The target is the electron transfer flavoprotein from Flavobacteriaceae, possibly a single domain of it.

Target sequence: MTKLFKYSALVFLMLFLSQGAFSQSLKKGKWDKQNKSISGSWEITKKSDGTYIVLSDDFKTKKAPDLKLFLSKKQASSVNGKNATKDAVFVAKLKSPKGGQSYKIPSNINIDDYTSLLIHCEKYSIFWGGGNL

Starting binder, a nanobody numbered straight along its chain: QVQLVESGGGLVRPGGSLRLSCAASGSINDDFILGWYRQAPGKQRELVARIIEDEPIIYADSVKGRFTISRDNAKNAVYLQMNSLKPEDTAVYYCNAIYILGDGKDYWGQGTQVTVSS

Here is the predicted structure of the unmutated complex.
């Protein structure tokens, strides 16, 4: 009884620690293409409940009315305001123009199908910048 | 704060040319969308041409190949060269500047009349 309980508790604790510690960086980069200034970096992180886009704590860009994150099948260098949403999927509205931020990628989206992460002002059709995955 | 003043409107025969100028008070920089809009009687205001740093220039389909927008940063000015004018181009032409940072701020001139008539 005591030996089996100790092994069960240890195994249960190891499973909890494994699940609670699961966070795997899949990709990371900077904003290689910047039509507007963007500081910081981005990371694609797999967690136990899904895949996330994570913006670094030093992320900063200027505030604008309608900044949005997209995943695009285009290279960032080939994007402009007219084509930014073509062959792309909307991820989220930008929560803040500065600071660390996290965005859960919808589960039906496979990150490996996409070439770049974009910040785009959809209201004015102005490509802010992007980084290739 | 930006104030915009249009000039260069007038009466012109079909096939003629006009050059509109827009003088800005205060600095306009690469963080502005600069444009020309027009409003014909009984119609809504429509975009004619738009220019912004690092983006393709946008023209209304009805003016492509005939109109050219440009800017002169040294003179703090925006221009619209209008060639091969048609009666359908008759409208009040407005200069517009949009500051794209922050919450967005629109600036409009009072307009200049363009009349294309035989």
């Amino acid at each position: 009884m005591t030996k089996l309980f100790k092994y069960s508790a240890l195994v249960f604790l190891m499973l909890f620690l494994s699940q609670g510690a699961f966070s795997q960086s899949l990709k990371k980069g900077k904003w290689d293409k910047q039509n507007k200034s963007i500081s910081g970096s981005w990371e694609i992180t797999k967690k136990s409940d899904g895949t996330y886009i994570v913006l670094s704590d030093d992320f900063k860009t200027k505030k604008a009315p309608d900044l949005k994150l997209f995943l695009s099948k285009k290279q960032a260098s080939s994007v402009n305001g007219k084509n930014a949403t073509k062959d792309a999927v909307f991820v989220a509205k930008l929560k803040s123009p500065k600071g660390g931020q996290s965005y859960k990628i919808p589960s039906n989206i496979n990150i490996d199908d996409y070439t770049s992460l974009l910040i785009h002002c959809e209201k004015y059709s102005i490509f802010w910048g992007g980084g290739n995955l | 704060q930006v104030q915009l003043v249009e000039s260069g409107g007038g009466l012109v025969r079909p096939g003629g040319s006009l050059r509109l100028s827009c003088a800005a008070s205060g600095s306009i920089n690469d963080d502005f969308i600069l444009g020309w809009y027009r409003q014909a009687p009984g119609k809504q205001r429509e975009l004619v041409a738009r220019i912004i740093e690092d983006e393709p220039i946008i023209y209304a389909d009805s003016v492509k190949g005939r109109f050219t927008i440009s800017r002169d940063n040294a003179k703090n000015a925006v221009y619209l060269q209008m060639n091969s004018l048609k009666p359908e181009d008759t409208a009040v032409y407005y200069c517009n500047a949009i500051y794209i940072l922050g919450d967005g701020k629109d600036y409009w001139g009072q307009g200049t009349q363009v009349t294309v008539s035989s």

None of the binders described here has been made or tested; the structures, and every effect on binding, are computed predictions.

The first mutant carries the change aspartate 31 to threonine. Asp31 sits in the binder's first loop (CDR1), where its negative side chain forms salt bridges with Lys36 and Lys62 of the target. The change is predicted to leave the binder's hold on the target far looser than in the current lead, the starting design, which therefore stays in place. The model settles on no reliable arrangement for the mutant, so its contacts cannot be read. A likely reason is charge: threonine is neutral and cannot pair with either lysine.

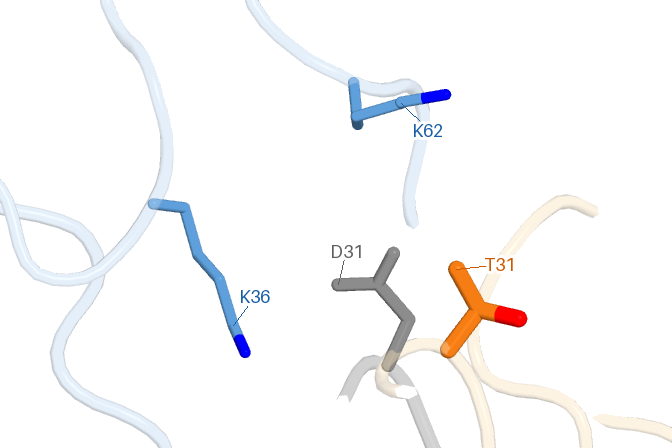
Close-up of aspartate 31 to threonine, with the old side chain in gray, the new one in orange, and the target's Lys36 and Lys62 in blue. The close-ups each come from a single predicted structure, whose polar contacts are dashed; the discussion ignores those that don't recur across predictions.

The next mutant has isoleucine 100 to leucine. Ile100, in the third loop (CDR3), lies against Tyr124, Ile126 and Trp128 of the target, a greasy patch. With this change, the nanobody is likely a poorer binder than the current lead, which is kept. No dependable pose emerges to show where Leu100 goes. Leucine is just as greasy and the same size, so the shape of the side chain, branched at a different point, probably matters here.

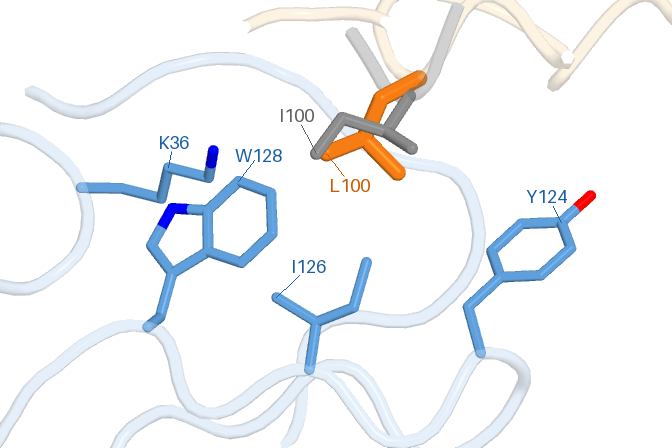
Close-up of isoleucine 100 to leucine, with the target's Lys36, Tyr124, Ile126 and Trp128.

Isoleucine 33 to phenylalanine comes next. Ile33 belongs to CDR1 and nestles against the target's Tyr124 and Ile126. Following this change, binding to the target is predicted to be reduced, and the current lead stands. The modelled pose is too uncertain for the new contacts to be trusted. Phenylalanine keeps the greasy character but is bulkier, so it may simply be too large for the space Ile33 fills.

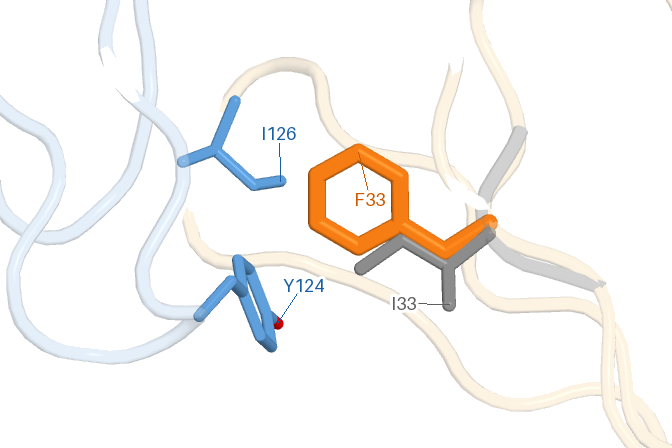
Close-up of isoleucine 33 to phenylalanine, the mutant laid onto the earlier design's pose, with the target's Tyr124 and Ile126.

Glycine 104 to phenylalanine alters CDR3 at a residue with no side chain to speak of, one that only grazes Pro65 and Tyr124 of the target. The change is expected to leave the binder's hold much looser than in the current lead, which remains the design to beat. The model offers no trustworthy placement for Phe104. The likely problem is size: a large ring has to fit where there was almost nothing.

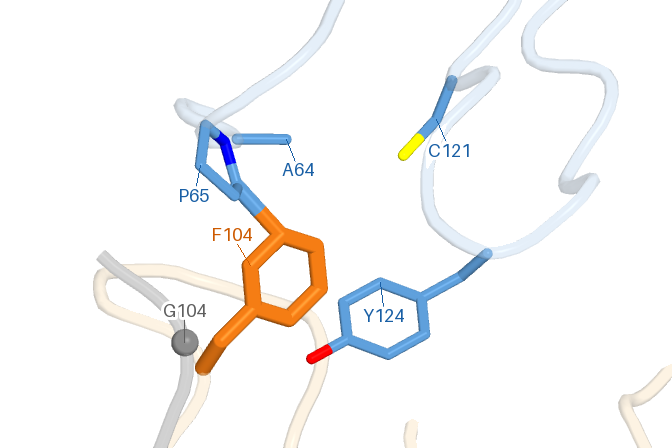
Close-up of glycine 104 to phenylalanine, with the target's Ala64, Pro65, Cys121 and Tyr124.

Aspartate 31 to glycine returns to the CDR1 residue that bridges Lys36 and Lys62, this time removing the side chain altogether. The mutant is likely a poorer binder than the current lead, so the lead does not change. Gly31 makes no lasting contact with the target, and the neighboring Asp30 loses the hydrogen bond from its backbone to Lys36. Without an acid at position 31, the two target lysines probably lose their partner.

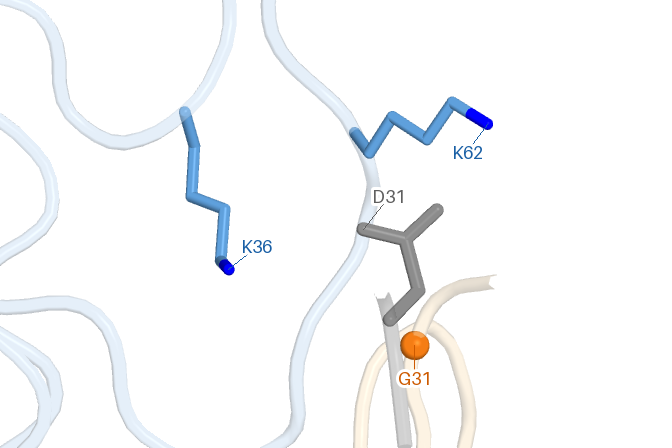
Close-up of aspartate 31 to glycine, with the target's Lys36 and Lys62.

Glycine 104 to tyrosine puts a different aromatic residue at the CDR3 position that skims Pro65 and Tyr124. Following the change, binding to the target is predicted to be reduced, and the current lead is retained. Again the pose is too uncertain to say what the new side chain touches. Tyrosine adds a polar hydroxyl that phenylalanine lacks, yet it is just as bulky, which again makes size the likelier difficulty.

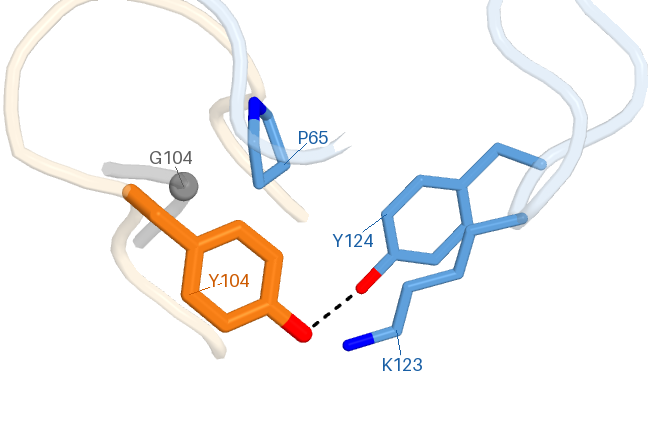
Close-up of glycine 104 to tyrosine, with the target's Pro65, Lys123 and Tyr124.

Aspartate 31 to asparagine is the most conservative test of charge, since the two side chains are nearly the same size. In the current lead, Asp31 forms salt bridges with the target's Lys36 and Lys62. The change is modelled to leave the binder's hold looser than before, and the lead is unchanged. Asn31 makes only slight contact with Lys36 and none with Lys62. With size almost constant, the missing negative charge is the probable cause.

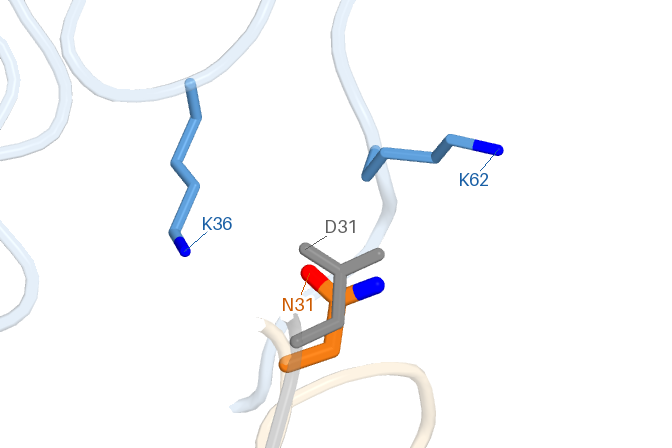
Close-up of aspartate 31 to asparagine, with the target's Lys36 and Lys62.

Leucine 101 to glutamate swaps a greasy CDR3 side chain for an acidic one. Leu101 rests against Trp128 and the carbon chain of Lys62 on the target. The mutant is likely a poorer binder than the current lead, which carries on. Glu101 merely brushes Lys62 and Lys63, contact with Trp128 is gone, and Asp31 loses its salt bridge with Lys36. Although an acid might be expected to suit lysines, it probably cannot replace the greasy contact with tryptophan.

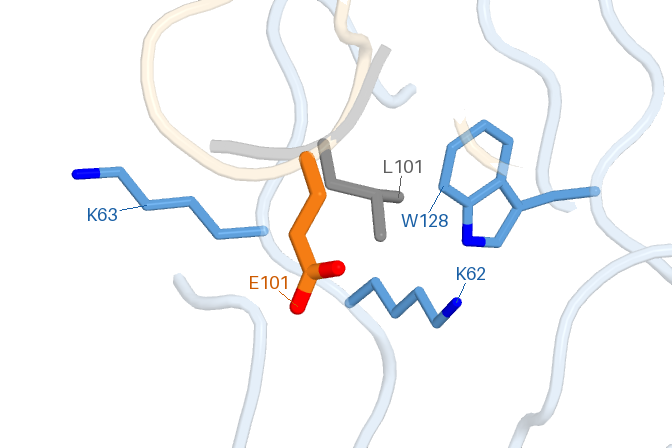
Close-up of leucine 101 to glutamate, with the target's Lys62, Lys63 and Trp128.

Glutamate 55 to leucine moves to the second loop, CDR2. The side chain of Glu55 hydrogen-bonds to the target's backbone at Gly81 and Phe127. Following the change, predicted binding to the target is reduced, and the current lead holds its place. Leu55 lies against Gly81 and Lys82 instead. Nearby, Glu53 gains a salt bridge with Lys36, while Asp54 loses Asn35 and Pro56 loses Asn80. Leucine cannot form the side-chain hydrogen bonds, and the new contacts seem not to compensate.

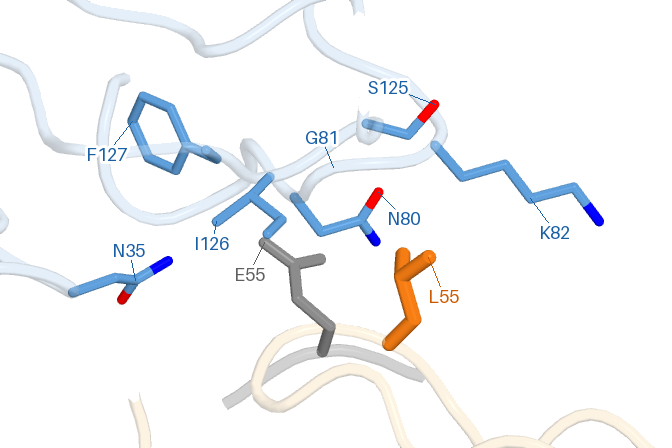
Close-up of glutamate 55 to leucine, with the target's Asn35, Asn80, Gly81, Lys82, Ser125, Ile126 and Phe127.

Leucine 101 to lysine gives the same CDR3 position a positive charge in place of its contacts with Lys62 and Trp128. The change is expected to leave the binder's hold far looser than in the current lead, so the lead stays. No reliable pose shows where Lys101 settles. Beyond the lost greasy surface, a positive charge close to the target's Lys62 and Lys63 is likely to be repelled.

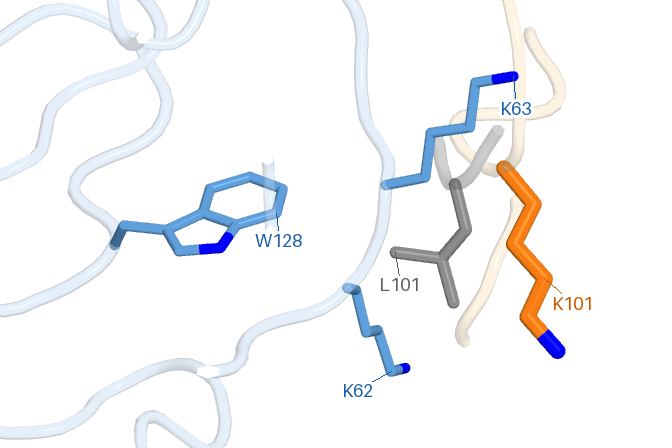
Close-up of leucine 101 to lysine, with the target's Lys62, Lys63 and Trp128.

Isoleucine 52 to phenylalanine changes a CDR2 residue whose side chain rests on the target's Ile126. The mutant is likely a far better binder than the current lead, and it becomes the new lead. Phe52 still covers Ile126. Around it, Glu53 gains a salt bridge with Lys36, and Asp54 gives up its contact with Asn35. The larger aromatic side chain may cover more greasy surface, though the shift at Glu53 could also contribute.

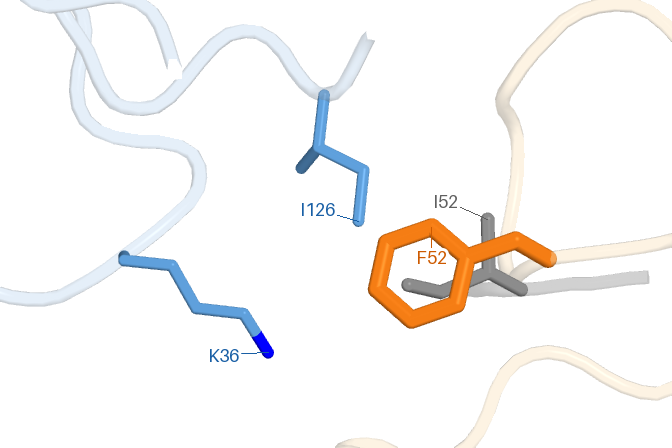
Close-up of isoleucine 52 to phenylalanine, with the target's Lys36 and Ile126.

Isoleucine 100 to valine is made in the lead that now carries Phe52. Ile100 still lies against Tyr124, Ile126 and Trp128 of the target. Following the change, binding to the target is predicted to be greatly reduced, and the Phe52 design remains the lead. The mutant's pose is too uncertain to read. Valine is equally greasy but one carbon shorter, so it may fill the patch less completely.

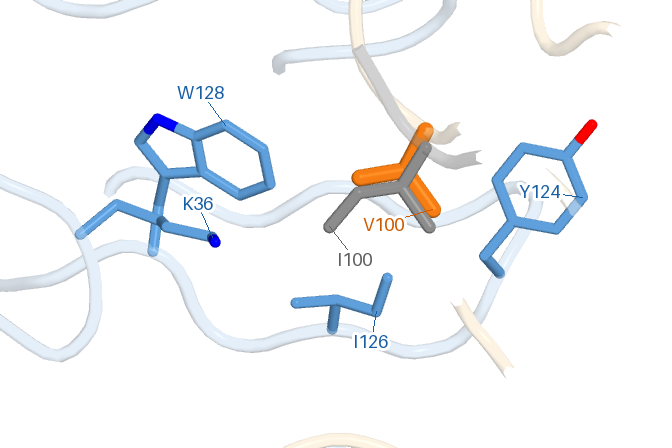
Close-up of isoleucine 100 to valine, with the target's Lys36, Tyr124, Ile126 and Trp128.

Isoleucine 98 to valine trims another CDR3 residue, one that sits against the target's Tyr124. The change is modelled to leave the binder's hold looser than in the current lead, which is kept. Val98 still meets Tyr124, and Arg50 now leans on that tyrosine too, but Asp31 loses its salt bridge with Lys62 and Glu55 its contact with Asn80. The smaller side chain probably supports the interface less well.

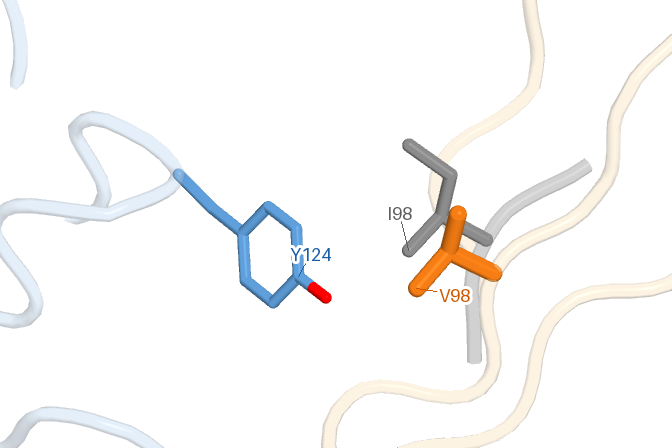
Close-up of isoleucine 98 to valine, with the target's Tyr124.

Isoleucine 33 to leucine revisits the CDR1 residue that touches Tyr124 and Ile126. The mutant is likely a far poorer binder than the current lead, so nothing is carried forward. Leu33 keeps Tyr124 but loses Ile126. Asp31 gives up Lys36, Ile100 gives up Trp128, and Glu55 trades Asn80 for Asn35 and Ile126, while Phe52 reaches Lys36. Leucine matches isoleucine in size, so its different shape is the likely source of the disturbance.

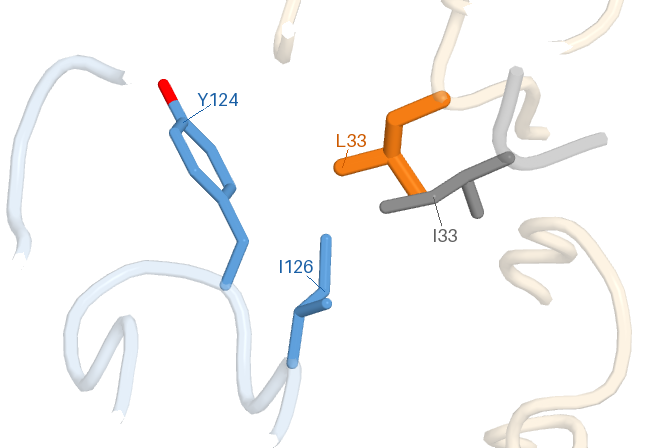
Close-up of isoleucine 33 to leucine, with the target's Tyr124 and Ile126.

Aspartate 31 to glutamate keeps the negative charge that bridges Lys36 and Lys62 but lengthens the side chain by one carbon. Following the change, binding to the target is predicted to be greatly reduced, and the current lead survives. Glu31 bridges Lys62 alone. Gly102 loses its backbone-to-backbone hydrogen bond with Lys63, and Glu55 loses Asn80, despite new contacts from Phe52 to Lys36 and Ile100 to Pro65. Charge alone is apparently not enough; length seems to matter as well.

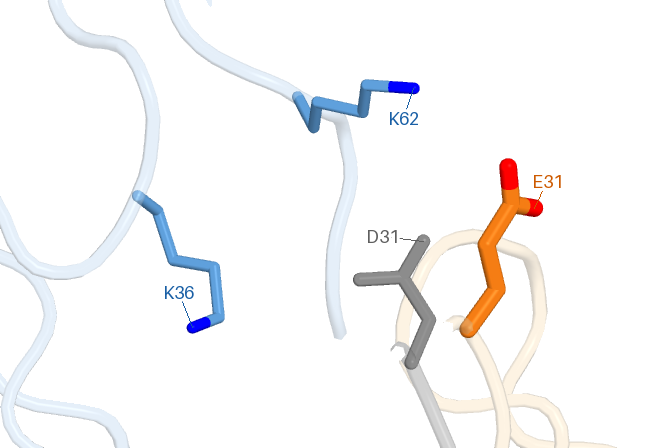
Close-up of aspartate 31 to glutamate, with the target's Lys36 and Lys62.

Glutamate 53 to aspartate makes the opposite adjustment in CDR2, shortening an acid. In the current lead, Glu53 forms a salt bridge with the target's Lys36. The change is expected to leave the binder's hold looser than before, and the lead is unaltered. Asp53 only skims Lys36. The charge is the same, so the shorter side chain probably falls short of the lysine.

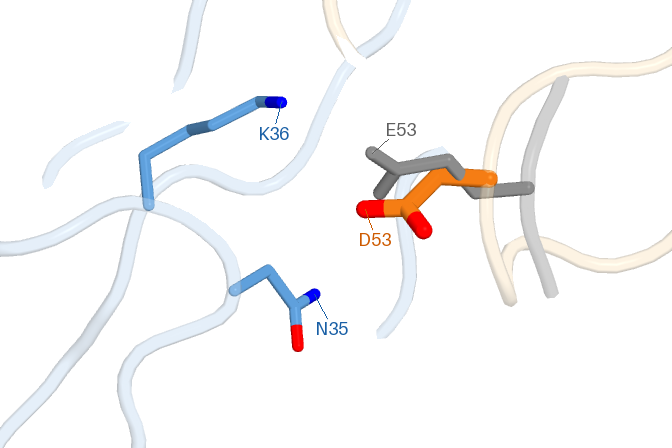
Close-up of glutamate 53 to aspartate, with the target's Asn35 and Lys36.

Aspartate 103 to glutamate lengthens an acid in CDR3. In the current lead, Asp103 forms a salt bridge with the target's Lys63. The mutant is likely a better binder than the current lead and takes its place. Yet Glu103 touches Pro65, Lys123 and Tyr124 only lightly, the bridge to Lys63 is gone, and so is the one between Glu53 and Lys36. These contacts do not explain the predicted gain.

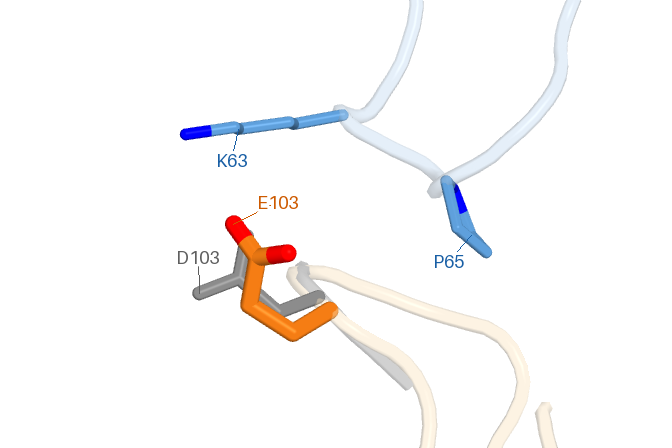
Close-up of aspartate 103 to glutamate, with the target's Lys63 and Pro65.

Isoleucine 100 to valine is tried again, now in the lead carrying both Phe52 and Glu103. Ile100 touches the same three target residues, Tyr124, Ile126 and Trp128. Following the change, predicted binding to the target is reduced, and the current lead is kept. This time the contacts can be read: Val100 holds Tyr124 and Ile126 but loses Trp128, while Glu53 regains its salt bridge with Lys36. The shorter side chain probably cannot cover the whole patch.

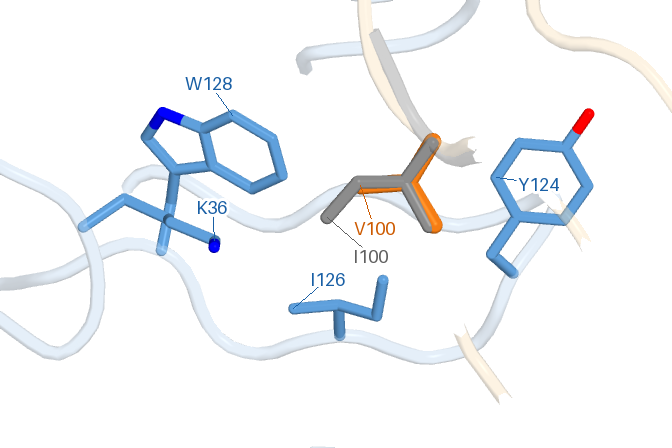
Close-up of isoleucine 100 to valine in the design carrying Phe52 and Glu103, with the target's Lys36, Tyr124, Ile126 and Trp128.

The best design overall is therefore the starting nanobody with two changes, isoleucine 52 to phenylalanine and aspartate 103 to glutamate. It is predicted to bind far better than the start.

Final binder: QVQLVESGGGLVRPGGSLRLSCAASGSINDDFILGWYRQAPGKQRELVARIFEDEPIIYADSVKGRFTISRDNAKNAVYLQMNSLKPEDTAVYYCNAIYILGEGKDYWGQGTQVTVSS

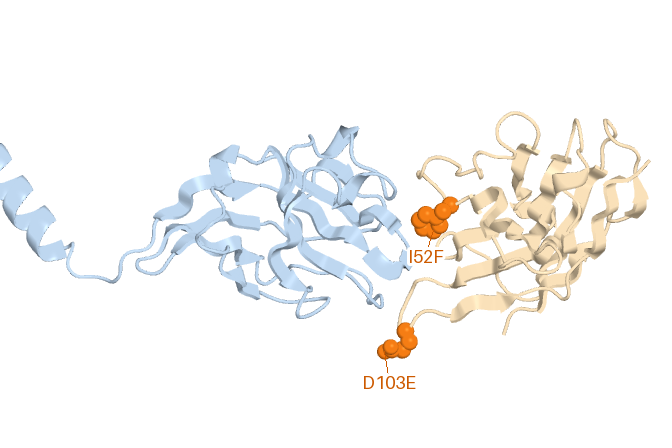
The whole final complex, with the target in pale blue, the binder in pale orange, and the side chains that differ from the start, Phe52 and Glu103, as orange spheres.

The predictions favor a binder that pairs a greasy center with well-placed acids. The center covers the target's Tyr124, Ile126 and Trp128. Positions 33 and 100 favor isoleucine over every replacement tried, including leucine at both, so shape appears to count as well as greasiness. Position 98 favors isoleucine over valine, and position 101 needs a greasy side chain rather than a charged one. At position 52, a large aromatic residue is the better choice over Ile126.

Around that center, position 31 wants aspartate specifically: neutral residues lose the pairing with Lys36 and Lys62, and the longer glutamate is predicted to do no better. Position 55 favors glutamate, whose side chain hydrogen-bonds to the target's backbone at Gly81 and Phe127. Glutamate is preferred to aspartate at position 53, but its bridge to Lys36 is not essential, since the final design lacks it. Glutamate is also favored at position 103, for reasons the contacts leave open.

What to avoid is bulk at Gly104, positive charge at position 101 beside the target's lysines, and trimming the isoleucines that fill the greasy patch. Asp30, Arg50, Pro56 and Gly102 also touch the target in the final model, but no change was tried at any of them, so their importance remains untested even by prediction.